Mutating a minibinder against a bacterial pyrophosphokinase

The target is 2-amino-4-hydroxy-6-hydroxymethyldihydropteridine pyrophosphokinase from Bacteroidota.

Target sequence: MKTILLLGSNRGDKLSIIEKASQMVSDLSSGEIILSPLYESEPWGFNADECFLNRAVLIDTEFRPEELLEKVLNIEKNLGRVRGEESKKNQKDEEKSGAEREYSSREIDIDIIFYGNLVYQSETLSLPHPRMHLRRFVLEPVAQIAPDFIHPGLGITVEQLLNECEDNSAVKKITLQ

Starting binder, the first parent: QFSISELKFMIKILENIVFFLSYLIFSIKKKGNKNEDDKEAIKILRKFRRIILKYLDFLDREIKEKKRKENQ

Folding the sequences together gives this model.
Amino acid sequence: MKTILLLGSNRGDKLSIIEKASQMVSDLSSGEIILSPLYESEPWGFNADECFLNRAVLIDTEFRPEELLEKVLNIEKNLGRVRGEESKKNQKDEEKSGAEREYSSREIDIDIIFYGNLVYQSETLSLPHPRMHLRRFVLEPVAQIAPDFIHPGLGITVEQLLNECEDNSAVKKITLQ
Amino acid sequence: QFSISELKFMIKILENIVFFLSYLIFSIKKKGNKNEDDKEAIKILRKFRRIILKYLDFLDREIKEKKRKENQ
Repeated sequence: MKTILLLGSNRGDKLSIIEKASQMVSDLSSGEIILSPLYESEPWGFNADECFLNRAVLIDTEFRPEELLEKVLNIEKNLGRVRGEESKKNQKDEEKSGAEREYSSREIDIDIIFYGNLVYQSETLSLPHPRMHLRRFVLEPVAQIAPDFIHPGLGITVEQLLNECEDNSAVKKITLQ
Repeated sequence: QFSISELKFMIKILENIVFFLSYLIFSIKKKGNKNEDDKEAIKILRKFRRIILKYLDFLDREIKEKKRKENQ
């Protein structure tokens, strides 16, 4: 099943964590693997302090939707544990450091954007991702690797979703050597 | 004061509304002959969708904060 995921990181060594996540998600593929460039975007939502790095990844999965979600959640958990110690501050701010440590225990977010043409909703999973069509930081990397893919719920292409997107947040492709 | 489960339920309802608003907007845009009423309808639907999206952002933050406190 052709599946598109979005990786995101906004804390710590964002480049290192997103590259590790890219490898671990790629290892889930039984066939094709396509990575978008990295994109940097302004914080979306309330009180975000740092820019996000995002990458879209296309894989060919044999996992069922909930099985894939479980694999994704395990990747997030494993990478969060690695980051927990590095986000700690001075012991003088113990309560604040504790909150910051727990807040940063999830240094990577991995969202399933599309699972083939499946339209699906459960307590834990909605496919396509219910807000993907509204966020430029999703649409830019996804359109880079799958511009002609048709959103199965809205009946228009990812490229057209990007062209019609009202989110004017700055999203910039990052070119790395 | 809502539980994480209640917040997730509210989010799911609002996401369905946002999807329906998006579906309506794109259905109107697919018409070849858009009149002034169609343009005004799109404007109203977009405004309503933006309001709901702001509230969804707030709910996402509330869940994150509750999960953070539970891990303490």

All structures and binding effects here, however plausible, are computed rather than measured.

Trial 1. Following E15M, K29A, L56A and R61D, predicted binding is greatly reduced. In the parent, E15 and K29 form salt bridges with the target's R131 and E164, while L56 and R61 rest against its R131 and F46. The variant finds no reliable binding position, and the blame cannot be assigned to any one mutation.

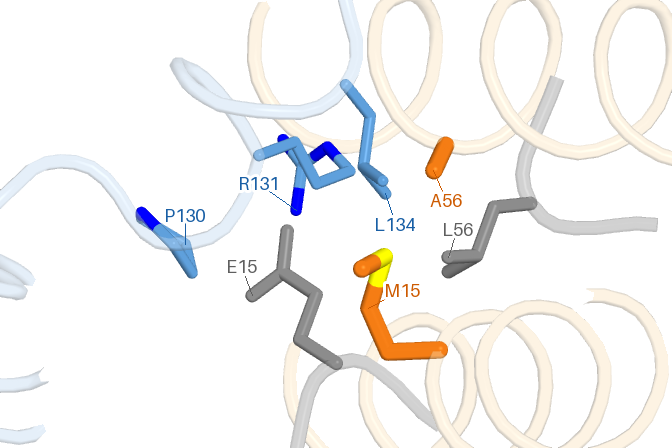
E15M and L56A near target P130, R131 and L134, with old side chains gray, new ones orange and target residues blue. Here and below, any dashes link polar atoms that lie close in one sampled model; the text counts only contacts that most of the models share.

Trial 2. Together, N16Y, V18D, Y23I and R68N make predicted binding much weaker. Position 16 loses its hydrogen bond to target Q121, position 18 loosens against target L134, and position 23 gives up faint contact with target G153 and L154. The binder sits differently, with N68 grazing the target's L73 and K77.

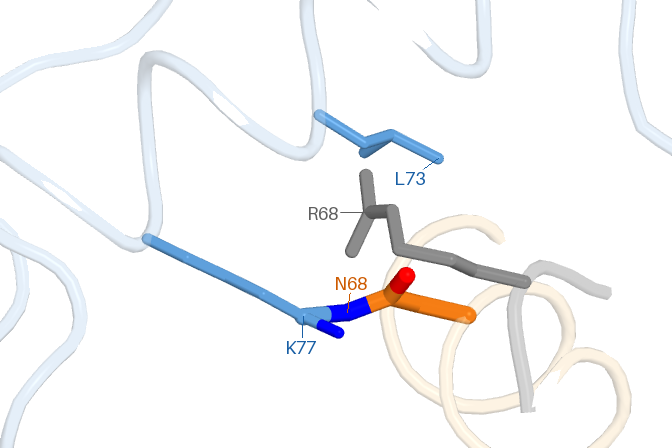
R68N near target L73 and K77, with the parent overlaid on the new pose.

Trial 3. The computed outcome for L56A alone, compared with the parent, is a loss. Leucine lies against target R131, which alanine hardly reaches. The binder's L53 and D57 pick up contacts with that arginine, but apparently do not make up for the missing bulk.

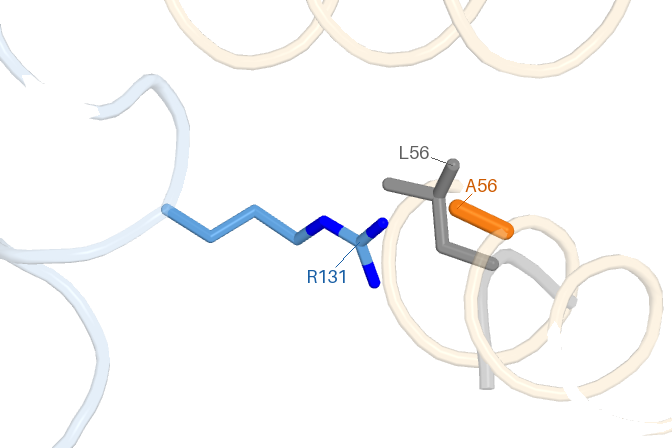
L56A beside target R131.

Trial 4. The V18L variant's modelled grip is about as tight as before. Leucine meets target L134 as valine does, though the binder's E15 no longer nestles against target R131. The site seems to accept either aliphatic side chain, and the parent keeps valine.

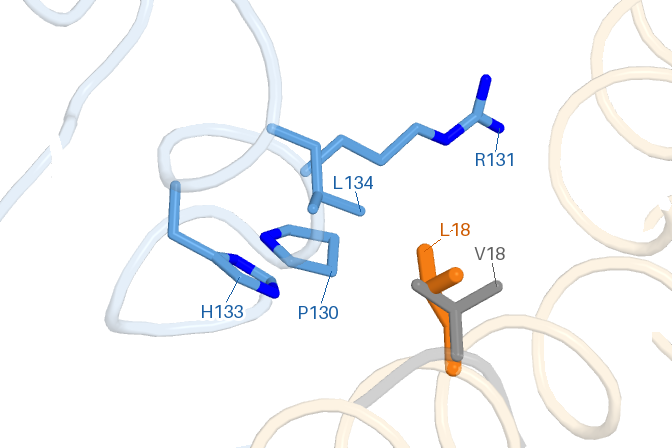
V18L among target P130, R131, H133 and L134.

Trial 5. With L53D, binding is expected to increase relative to the parent. Aspartate, on the binder's second helix, keeps leucine's contact with target L134 and adds a salt bridge to target R135. Elsewhere, K12 settles against target E123 and D57 pairs with target R131, while E15 loses its packing there. An acid probably suits this spot because arginines lie beside the hydrophobic L134. This variant becomes the parent.

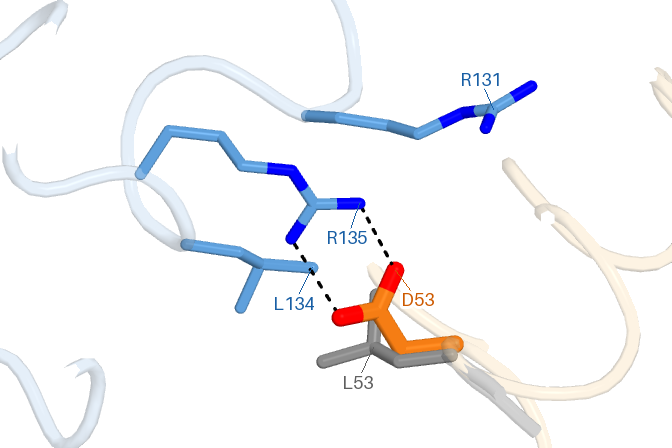
L53D with target R131, L134 and R135.

Trial 6. For N16Y, S22K, R49K and D53I, the predicted result is a large loss relative to the parent. The original residues make hydrogen bonds to the target's Q121 and H133 and salt bridges to its E166 and R135. With all of them replaced, no dependable bound arrangement emerges, so their separate effects are unknown.

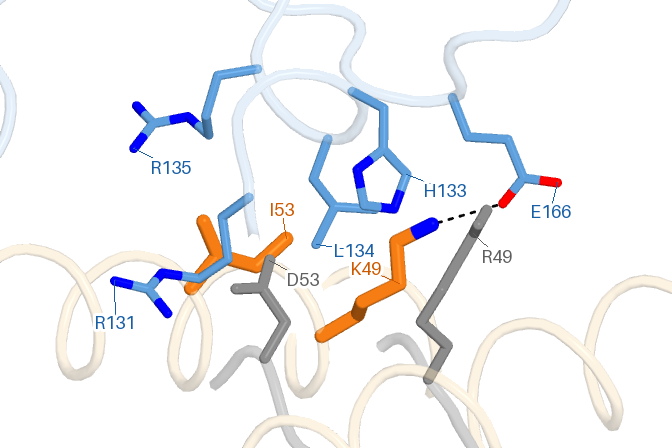
D53I and R49K near target R131, H133, L134, R135 and E166.

Trial 7. Following S22V, modelled binding is sharply reduced. Valine touches target H133 and L154 but has no hydroxyl to keep serine's hydrogen bond to the histidine. The binder's F26 and D53 also lose their packing on target L154 and L134, respectively. This first-helix position appears to need a small polar side chain.

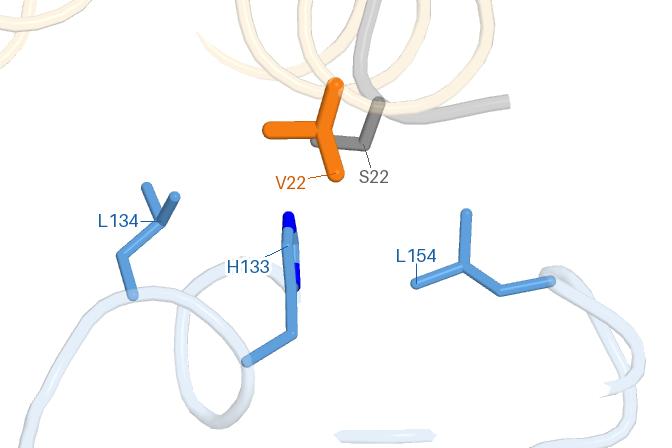
S22V beside target H133, L134 and L154.

Trial 8. F58A makes predicted binding essentially no different. Neither phenylalanine nor alanine at this second-helix position stays in contact with the target, which probably explains why the ring is dispensable for binding. The parent is unchanged.

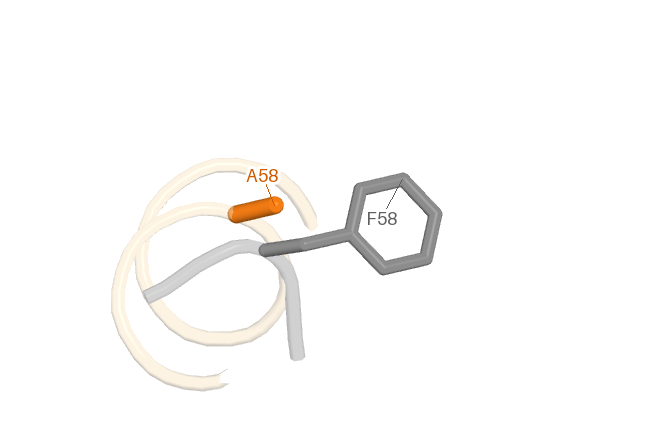
F58A, with no target residue close enough to draw.

Trial 9. The computed outcome for F48E against the parent is a wash. Exchanging an aromatic ring for an acid is a drastic chemical change, but neither has a lasting partner on the target. F48 stays.

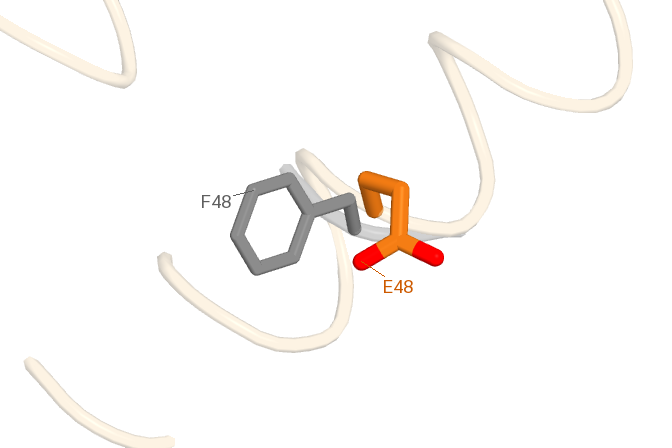
F48E, with no target residue near enough to show.

Trial 10. The V18D variant's predicted grip is far looser than before. Valine sits against target L134, whereas aspartate only brushes it, and the binder shifts to another pose. A charge is probably costly in this hydrophobic contact, which may also help explain trial 2. Unlike D53, this aspartate finds no arginine to pair with.

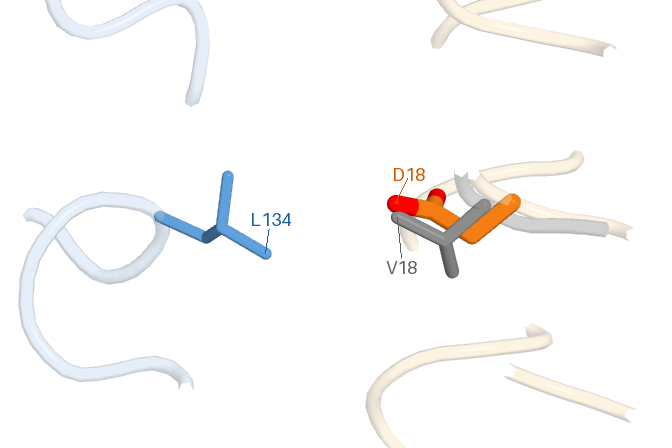
V18D near target L134, with the parent overlaid on the new pose.

Trial 11. With D57T, binding is expected to stay level with the parent. Aspartate's salt bridges to target R131 and R135 give way to glancing contacts with those residues and target F46. The bridges seem expendable, perhaps because the binder's D53 and D60 also supply negative charge nearby. The mutation is not kept.

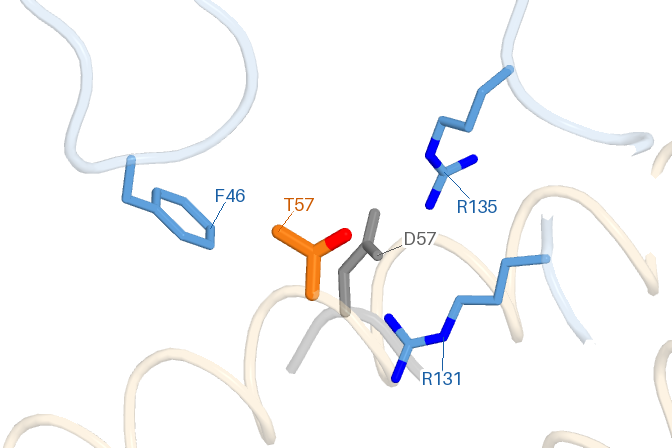
D57T near target F46, R131 and R135.

Trial 12. For D60Q, the predicted result is parity with the parent. A hydrogen bond replaces the salt bridge to target R131. The binder's D53 gains bonds to that arginine, while E15 loses its bridge to it and V18 loses its packing on target L134. These changes may roughly cancel, and D60 stays.

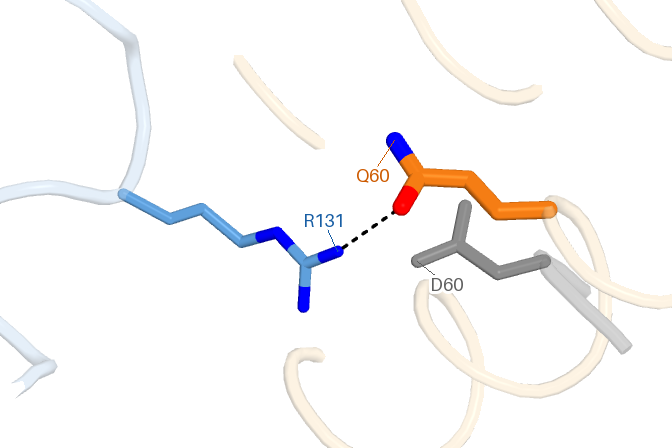
D60Q beside target R131.

Trial 13. Following V18I, F19M, R46K and D57V, predicted binding is enhanced. I18 maintains the contact with target L134, and the flexible M19 spans target P130 and L154, where phenylalanine meets G153 and L154. K46 still lies against target E166 but lacks arginine's bridge to E164, and V57 gives up its bridges to target R131 and R135. The binder's S22 also gains packing against target H133. Better nonpolar fit may outweigh the lost charge pairs, but no single mutation can take the credit. All four enter the new parent.

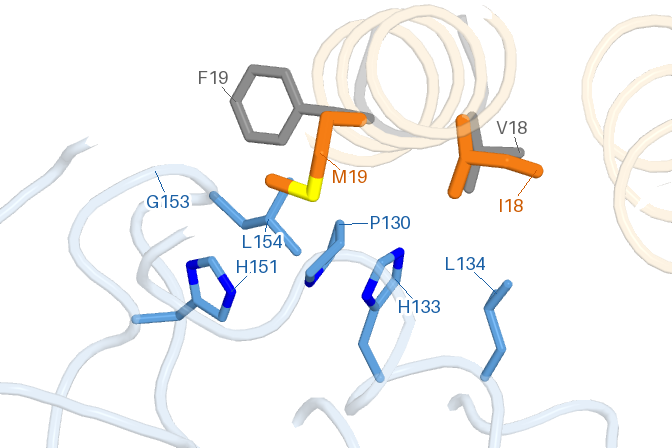
F19M and V18I among target P130, H133, L134, H151, G153 and L154.

Trial 14. E15V makes modelled binding much weaker. Valine still touches target P130 but cannot form the salt bridge to R131, and the binder's K12 loses its hold on target S122 and E123. The acid may help anchor this end of the first helix, a role that E15M in trial 1 would also remove.

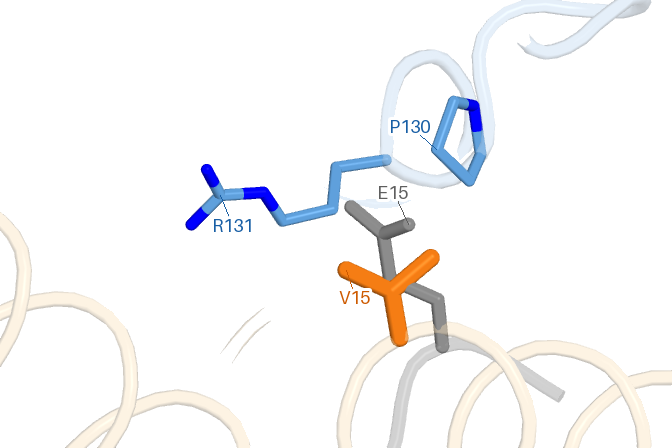
E15V beside target P130 and R131.

Trial 15. The computed outcome for K12M, F26T, V57E and R61A is a wash. M12 rests on target Q121 instead of engaging S122 and E123. T26 retains contact with target I156 but not L154, L161 or E164, and the binder's K29 also loses its packing on E164. E57 forms a salt bridge to target R135, while A61 drops a faint contact with target G45. The contacts do not readily explain why losing so much packing costs so little. The parent stands.

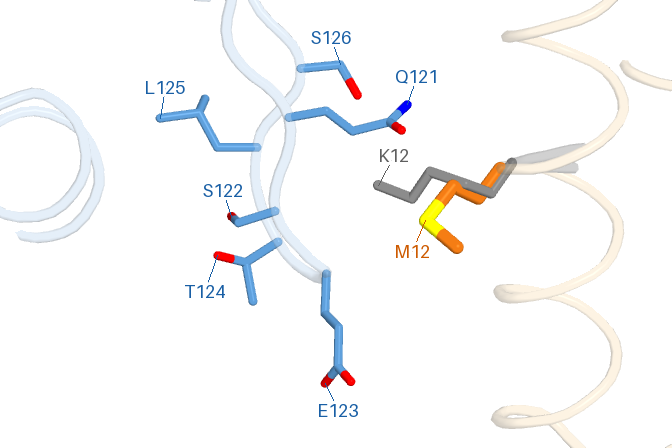
K12M beside the target stretch from Q121 to S126.

Trial 16. With I18H, K30H, R49Q and L56Y, the predicted grip is far looser than before. In the parent, I18 and R49 lie against target L134, R49 also pairs with target E166, K30 hydrogen-bonds to the backbone of target G155, and L56 leans on target R131. The variant has no convincing docked position. A polar residue at 18 is one suspect, given V18D, but the others may contribute.

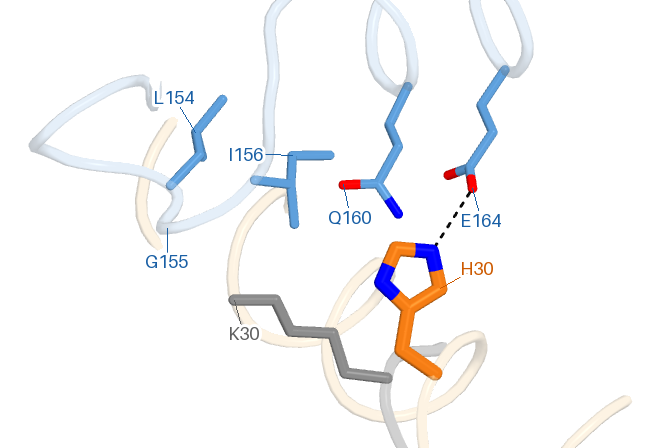
K30H near target L154, G155, I156, Q160 and E164.

Trial 17. With E15D, binding is expected to stay level with the parent. The shorter acid preserves both the contact with target P130 and the salt bridge to R131. Set beside E15V, this suggests that charge matters more here than length. The parent keeps glutamate.

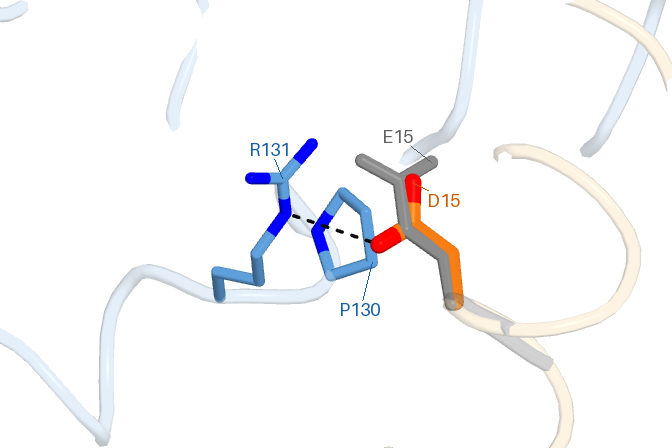
E15D beside target P130 and R131.

Trial 18. For E40A, the predicted result is parity with the parent. Neither side chain holds a contact with the target, so removing the charge presumably leaves the interface undisturbed. The mutation is not carried forward.

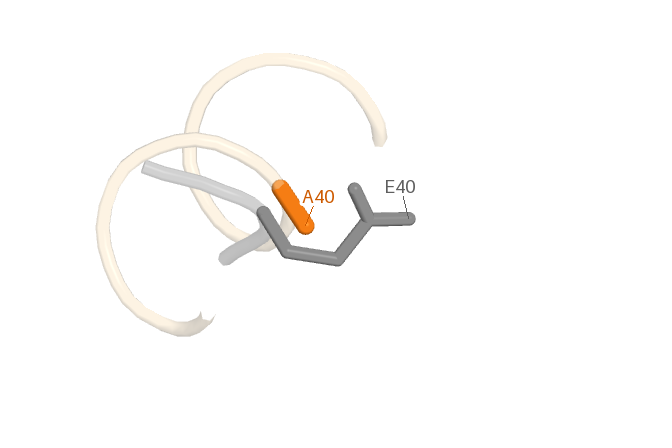
E40A, with no target residue within drawing range.

The best design overall comes from trial 13 and carries V18I, F19M, R46K, L53D and D57V. It has a confidently modelled interface and is predicted to bind far better than the starting binder.

Final sequence: QFSISELKFMIKILENIIMFLSYLIFSIKKKGNKNEDDKEAIKILKKFRRIIDKYLVFLDREIKEKKRKENQ

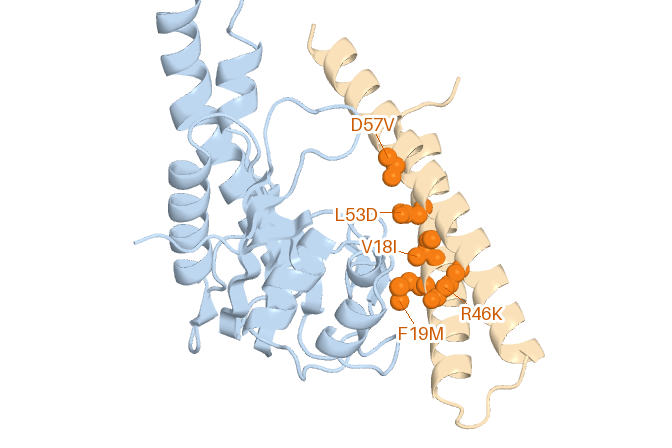
The final complex, with the target pale blue, the binder pale orange and side chains that differ from the start as orange spheres.

Against this target, the predictions favor a binder that covers hydrophobic residues and offers acids to the neighboring arginines. On the first helix, they favor glutamate or aspartate at 15 for target R131, an aliphatic side chain at 18 for target L134, and serine at 22 for target H133. On the second helix, they favor aspartate at 53 for target R135, and leucine over alanine at 56 against target R131.

Other contacts are less well tested because they change only in groups, or not at all. The binder's M19 and F26 cover the patch around target L154, its K12 and N16 engage target Q121 to E123, and its K30 bonds to the backbone of target G155. Its basic residues at 29, 46, 49 and 50 face the target's acidic E164 and E166.

Positions 57 and 60 tolerate losing their charge, and changes away from the interface at 40, 48 and 58 do little to predicted binding. The substitutions to avoid, according to the predictions, are those that remove the acid at 15, put an acid at 18, replace the hydroxyl at 22 with a nonpolar group, or trim 56 to alanine.